Scientist: How does a nanobody grip a site made largely of β-strands, where aromatic and aliphatic side chains lie among charged ones? It has to cover the greasy parts without stranding a charge. Our target is a KTSC domain-containing protein.

Target: MAKRVKALELRSTDRDNFFNLYVSGSWKGLVETSKVGRKTNFRIHGAKRNFEDFTGTKKDFEAFAKERFSK

Starting nanobody: QVQLVESGGGSVQAGGSLRLSCAASGSTSSIRVMGWYRQAPGKQRELVAAILVGDLILYADFVKGRFTISRDNAKNTVYLQMNSLKPEDTAVYYCKAEDVPDDASEEEADYWGQGTQVTVSS

This is the structural model for those sequences.
Amino acid sequence: MAKRVKALELRSTDRDNFFNLYVSGSWKGLVETSKVGRKTNFRIHGAKRNFEDFTGTKKDFEAFAKERFSK
Amino acid sequence: QVQLVESGGGSVQAGGSLRLSCAASGSTSSIRVMGWYRQAPGKQRELVAAILVGDLILYADFVKGRFTISRDNAKNTVYLQMNSLKPEDTAVYYCKAEDVPDDASEEEADYWGQGTQVTVSS
């Protein structure tokens, strides 16, 4: 039985505030987290020198990322 | 498989400079992180500098602007320019490459060079 492909995975790295983002089994970028008051900023770094920010909860970020990188 | 070859180590007096190079060869298409670590006798290996995805650069606190990491993507080579060297910078410097596959079903892999000695005398 083949392993299920997760709709979204923030795969840990050896750097505590960096995660590899996979959506539907494909790498989408590196996520850098930081505190912004009582919220968390999720900065998505792509392979090029660009990034996209999302500030909120992890749950809200995950919903955002699923929609943003669907397809 | 990925092979890493460091060069540029050696002996220098305090205040001097050295430039380390690390050339990667083999299956490098999903190498997404390259960096430098160091290990002095009796100490744990510690991060010096890394270039991450999107050319994001991290430096250890002890670098304090003395070292600069850079990358030549055409040559699959990362460099560490070390200026204002101090005796406490004496260590074996290791290049590290991290393979982060496009396909989630594949495992990440770390590759290390053999190390190059840097010796800084007072």

Colleague: The structures and binding effects here are all predicted, and none is measured. Numbering runs sequentially along each chain, with no antibody scheme. At the start, the binder's CDR2 covers target Phe18, Leu30 and His45, while CDR3 reaches target Arg11, Asn20, Tyr22 and Trp27. Each design is compared with the parent, the best so far.

Scientist: What does D110H do, in CDR3?

Colleague: Binder Asp110 has no stable contact with the target. The mutation is predicted to be beneficial, so this design becomes the parent. His110 only grazes target Asp14, and the gain may come from removing a negative charge near that carboxylate.

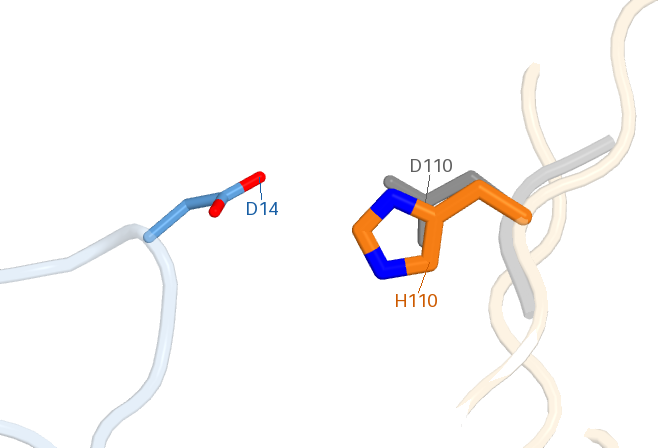
D110H beside target Asp14, with the old side chain gray, the new one orange and target residues blue. Each close-up shows one of several predicted models, with close polar atoms joined by dashes; the text counts only contacts that most of the models share.

Scientist: And D99E, in the same loop?

Colleague: Binder Asp99 also lacks a lasting contact. The change is predicted to be neutral, and the parent stays. Glu99 finds no partner either, so the extra methylene apparently has nothing to reach.

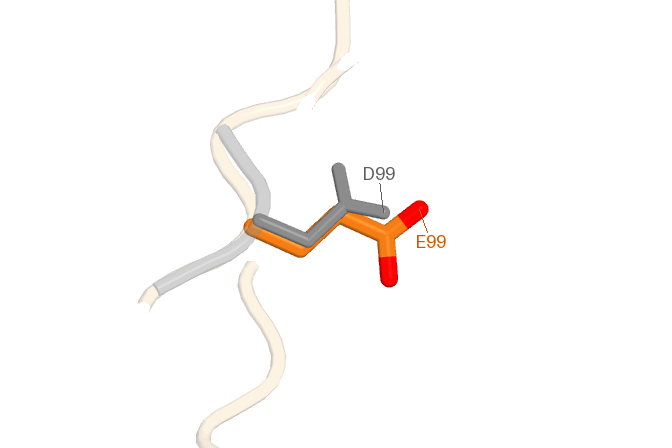
D99E, with no target residue near enough to draw.

Scientist: What about L56K+D102Y+S105R?

Colleague: In CDR2, Leu56 rests against target Phe18 and His45. In CDR3, Asp102 hydrogen-bonds backbone to backbone with target Trp27, and Ser105 brushes target Lys3. This is a large predicted loss, with no reliable placement of the binder. Lysine may suit the hydrophobic patch poorly, but the mutations cannot be separated.

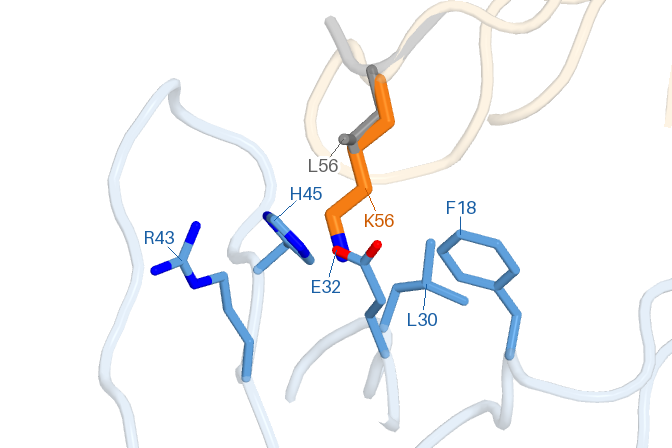
L56K on the parent's pose, with target Phe18, Leu30 and His45.

Scientist: How does G54D+D103F+A104G fare?

Colleague: Binder Gly54 lightly touches target Gly46, Ala47 and Arg49, and binder Asp103 skims target Tyr22 and Gly25. Binder Ala104 nestles against that same pair, its backbone bonding to target Arg11 and Gly25. The design is far less likely to bind, by the model, and its position is uncertain. Glycine at 104 could cost both packing and loop rigidity.

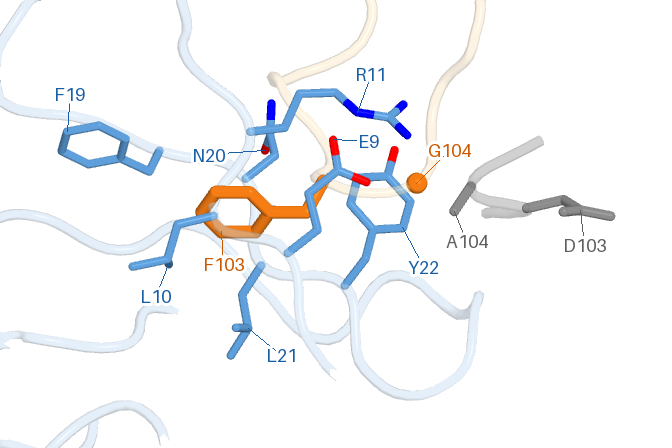
A104G and D103F on the parent's pose, with target Arg11, Asn20 and Tyr22.

Scientist: What happens with S105T?

Colleague: Binder Ser105 has only its faint contact with target Lys3. The design is far inferior by the score. Thr105 makes no stable contact, and over in CDR2, Val53 leaves target His45 and Asp55 loses its salt bridge to target Arg49. The branched side chain might reshape CDR3, but the contacts don't explain so large an effect.

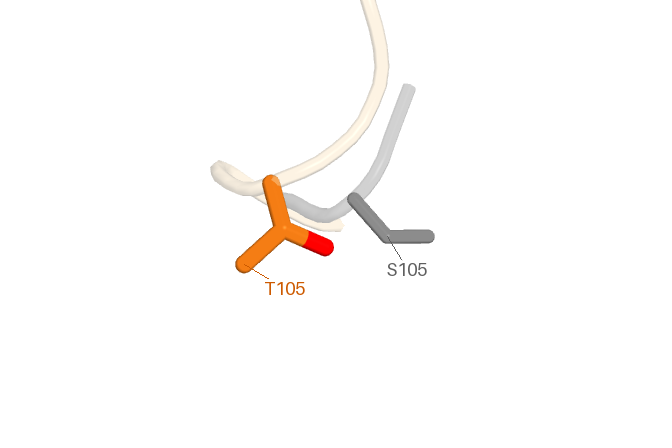
S105T, with the parent laid onto the new pose and no target residue within drawing range.

Scientist: Take L58E+P101M+E107D.

Colleague: Binder Leu58 lies against target Phe18, the backbone of binder Pro101 bonds to target Tyr22, and binder Glu107 packs and pairs its charge with target Lys3. The combination is predicted to be strongly deleterious, and no dependable complex emerges. A carboxylate beside an aromatic ring, a loop freed of its proline and a shortened acid are all plausible causes.

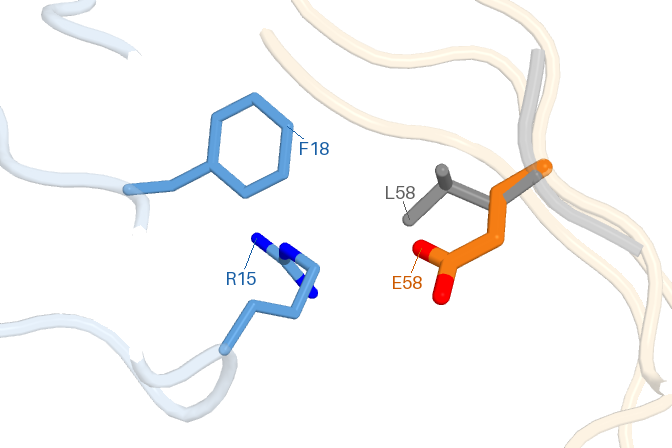
L58E on the parent's pose, with target Arg15 and Phe18.

Scientist: And L52M+P101Y+D103I?

Colleague: Leu52 in CDR2 sits on target Phe18 and Leu30. In CDR3, Pro101 bonds to target Tyr22, which Asp103 just reaches, along with target Gly25. The predicted loss is large, and the binding geometry is unresolved. Proline restricts the backbone, so replacing it may loosen the loop, though it is never changed alone.

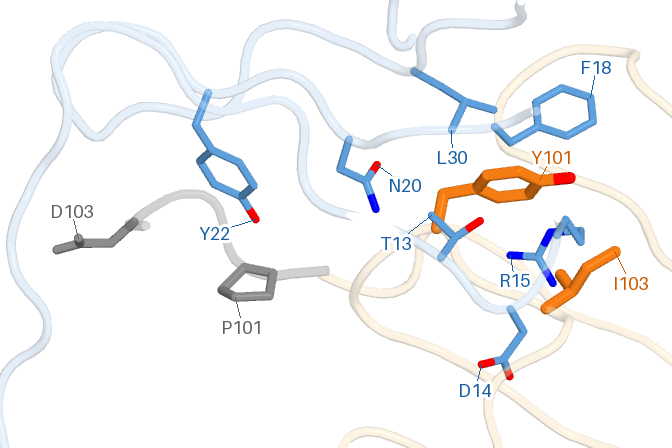
P101Y and D103I on the parent's pose, with target Phe18, Asn20 and Tyr22.

Scientist: Where does L56I+L58Y+A104D land?

Colleague: Both binder leucines cover target Phe18, Leu56 also meets target His45, and binder Ala104 tucks against target Tyr22 and Gly25. By the model, this design is much less likely to bind, and it has no trustworthy pose. Aspartate may be hard to bury where a methyl group fits, or the leucines' shape may matter.

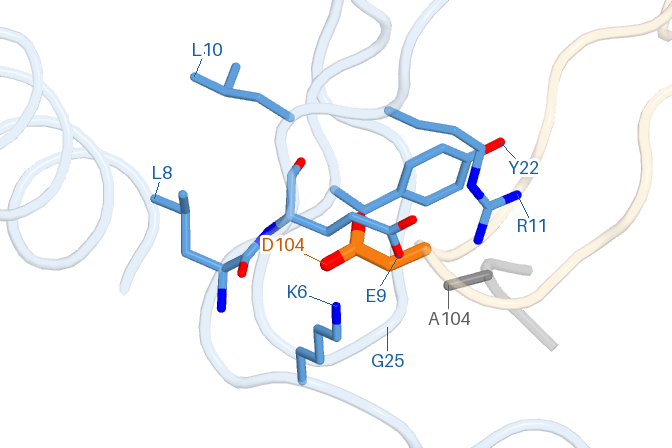
A104D on the parent's pose, with target Arg11, Tyr22 and Gly25.

Scientist: What comes of L52D+D102S+S105K?

Colleague: These replace the binder's Leu52 on target Phe18 and Leu30, its Asp102 bonded to the target Trp27 backbone, and its Ser105 near target Lys3. The result is far inferior by the score, with no convincing docking. Putting a charge on the hydrophobic patch is one likely cost.

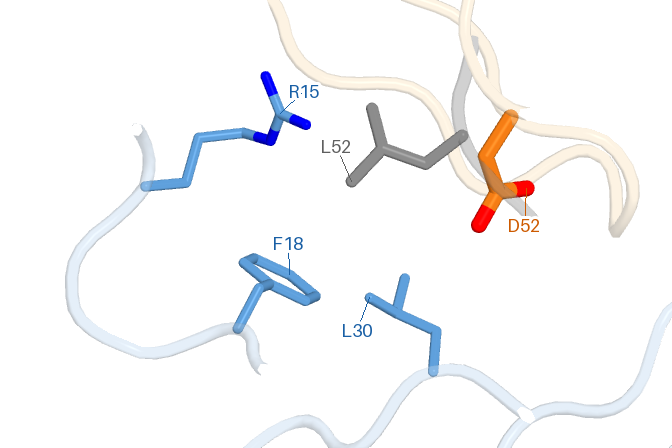
L52D on the parent's pose, with target Arg15, Phe18 and Leu30.

Scientist: What about R32I, in CDR1?

Colleague: Binder Arg32 lies against target Trp27. The mutation brings a large predicted loss. Ile32 still touches the tryptophan, while binder Val53 slips off target Gly46. Arginine can lay its flat, charged end over an indole ring, and plain hydrophobic contact may not replace that.

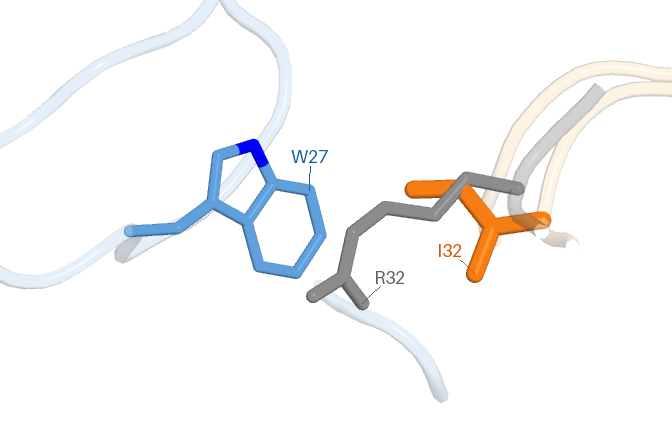
R32I beside target Trp27.

Scientist: How about V33R+L58F+H110N?

Colleague: Binder Val33 grazes target Arg15, binder Leu58 contacts target Phe18, and binder His110 is just within reach of target Asp14. Together the mutations are predicted to be highly deleterious, leaving the pose in doubt. Arginine at 33 might repel the target's arginine, though the other changes could contribute.

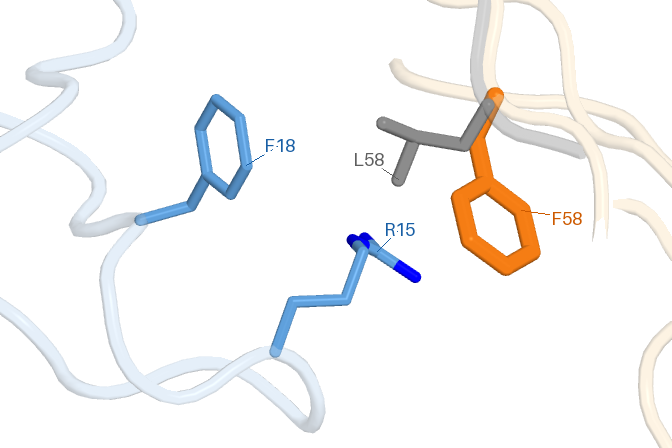
L58F on the parent's pose, with target Arg15 and Phe18.

Scientist: And L56T+D102Y+E108D?

Colleague: Binder Leu56 spans target Phe18 and His45, binder Asp102 pairs backbones with target Trp27, and binder Glu108 hydrogen-bonds to target Asn20. The design is much inferior by the score.

Thr56 touches and bonds to target His45 but gives up Phe18. Tyr102 keeps the backbone bond and adds packing with target Ser26, while Asp108 trades Asn20 for a salt bridge to target Arg11. Binder Val100 gains contact with target Trp27, and binder Asp55 stops packing against target Arg49. The new contacts apparently fail to repay those surrendered.

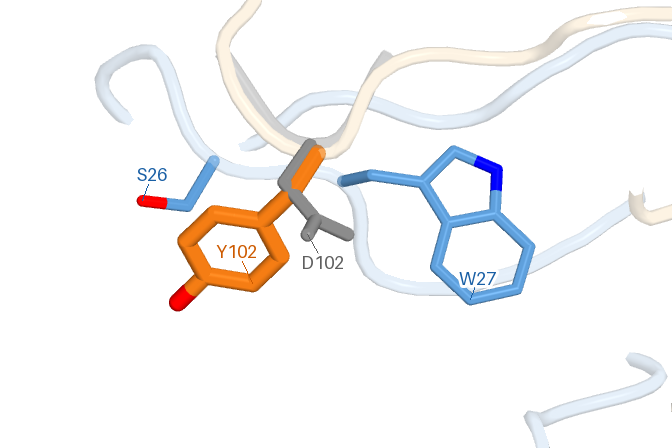
D102Y beside target Ser26 and Trp27.

Scientist: What does R32V+A104Y+E106Y give?

Colleague: Binder Arg32 meets target Trp27. In CDR3, Ala104 fits against target Tyr22 and Gly25, and both it and Glu106 bond through their backbones to target Arg11. Binding is far less likely, by the model, which settles on no clear arrangement. Valine may share isoleucine's shortcoming at 32, and tyrosine may crowd the alanine's space.

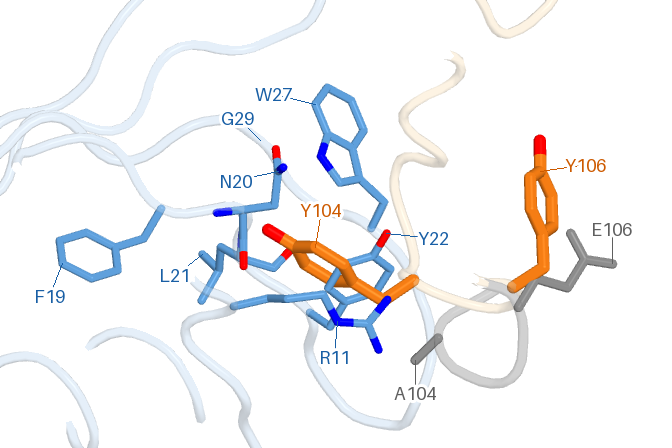
A104Y and E106Y on the parent's pose, with target Arg11, Tyr22 and Trp27.

Scientist: Consider R32I+L52W+G54S.

Colleague: Binder Arg32 contacts target Trp27, binder Leu52 covers target Phe18 and Leu30, and binder Gly54 skirts target Gly46, Ala47 and Arg49. The predicted loss is severe, without a credible pose. R32I is costly alone, so this says little about the other mutations.

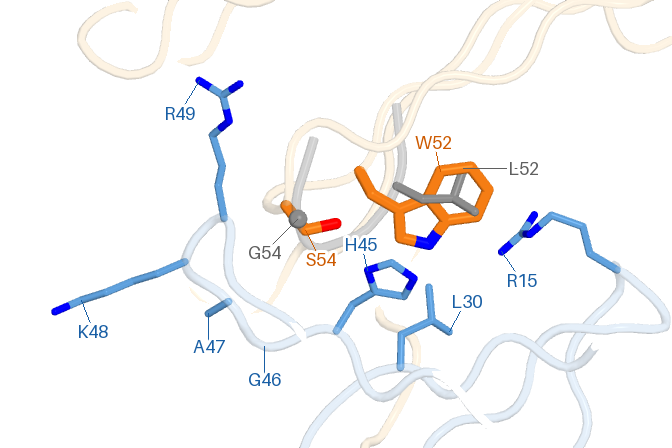
L52W and G54S on the parent's pose, with target Arg15, Leu30, Gly46 and Arg49.

Scientist: What about G54Y+D55Y+E106G?

Colleague: Binder Gly54 skirts that same stretch, binder Asp55 packs against target Arg49 and forms a salt bridge with it, and the backbone of binder Glu106 bonds to target Arg11. This design is superior by the score and becomes the parent.

Tyr54 rests on target Ala47. Tyr55 lies across target Gly46, Ala47 and Arg49, hydrogen-bonding to the backbone of target Gly46 and Asn50. Gly106 keeps the Arg11 bond, which needs no side chain. Binder Leu52 picks up target Arg15, while binder Val53 releases target His45 and Gly46. The rings' broader coverage probably outweighs the exposed salt bridge, but no single mutation can be credited.

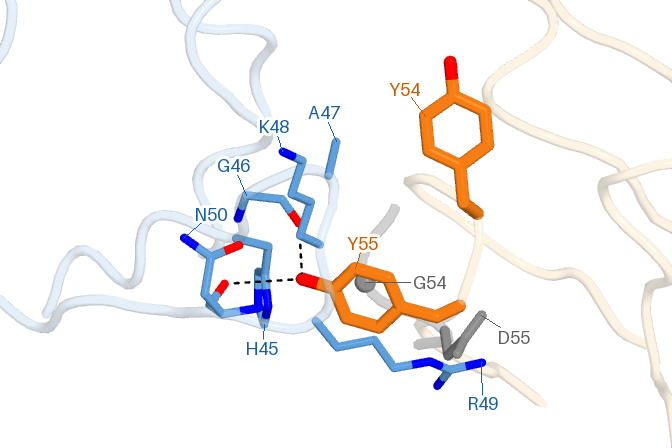
D55Y and G54Y beside target Gly46, Ala47, Arg49 and Asn50.

Scientist: From that parent, what does D99T+V100P+A104D do?

Colleague: Binder Asp99 has no regular partner, binder Val100 leans on target Asn20, and binder Ala104 holds its place by target Arg11, Tyr22 and Gly25. The set is predicted to be strongly deleterious.

None of the new residues keeps a stable contact. Binder Pro101 and Asp102 lose their backbone bonds, and binder Tyr55 leaves target Gly46. New hydrogen bonds join binder Tyr37 to target Asp14 and binder Glu108 to target Tyr22, and binder Leu58 meets target Arg15. Much of CDR3 seems dislodged, perhaps by the proline's constraint or the charge at 104.

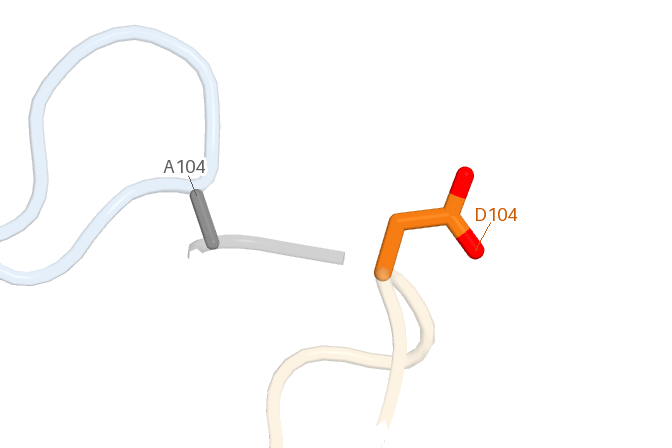
A104D, with the parent laid onto the new pose and no target residue close enough to show.

Scientist: And L52F+L56G+D103S?

Colleague: Binder Leu52 now touches target Arg15, Phe18 and Leu30, binder Leu56 covers target Phe18 and His45, and binder Asp103 skims target Tyr22 and Gly25. This is a large predicted loss, with no well-defined complex. Enlarging one leucine and stripping the other's side chain plausibly spoils the fit around Phe18.

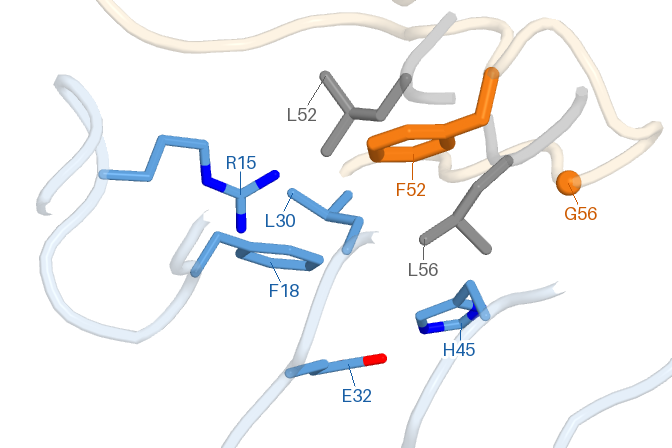
L52F and L56G on the parent's pose, with target Arg15, Phe18, Leu30 and His45.

Scientist: Which design is best overall?

Colleague: The one carrying D110H and G54Y+D55Y+E106G. It is far superior to the start by the score, and its interface is predicted with confidence.

Final nanobody: QVQLVESGGGSVQAGGSLRLSCAASGSTSSIRVMGWYRQAPGKQRELVAAILVYYLILYADFVKGRFTISRDNAKNTVYLQMNSLKPEDTAVYYCKAEDVPDDASGEEAHYWGQGTQVTVSS

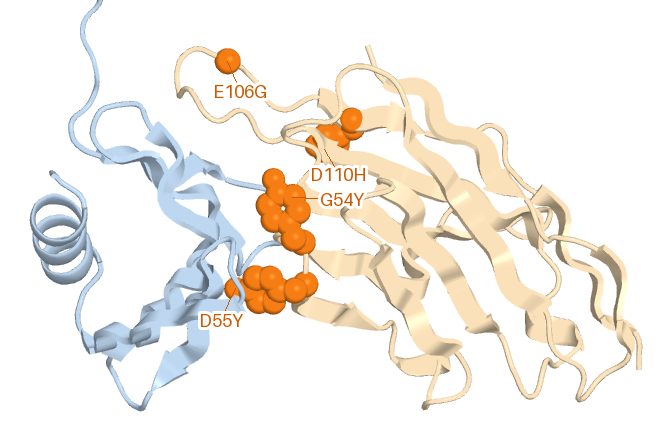
The final complex, with the target pale blue, the binder pale orange and side chains that differ from the start as orange spheres.

Scientist: So what does this target want from a binder?

Colleague: The predictions favor aliphatic side chains at binder 52, 53 and 56 over the patch formed by target Phe18, Leu30, Trp27 and His45, with arginine at 32 against Trp27. They favor tyrosines at 54 and 55 around target Ala47. Near target Asp14 and Arg15, the best design keeps salt bridges from binder Lys96 and Glu98, and histidine is preferred to aspartate at 110.

CDR3 appears to depend on shape. The backbones of binder 101, 102, 104 and 106 bond to target Tyr22, Trp27, Gly25 and Arg11, with proline at 101 and a small alanine at 104, while binder Val100 and Glu108 meet target Asn20.

The clearest mutations to avoid are R32I and S105T, each a large predicted loss alone. Charges on the hydrophobic patch, resized leucines and replacements for Pro101 or Ala104 also look unfavorable, though that evidence comes only from combinations.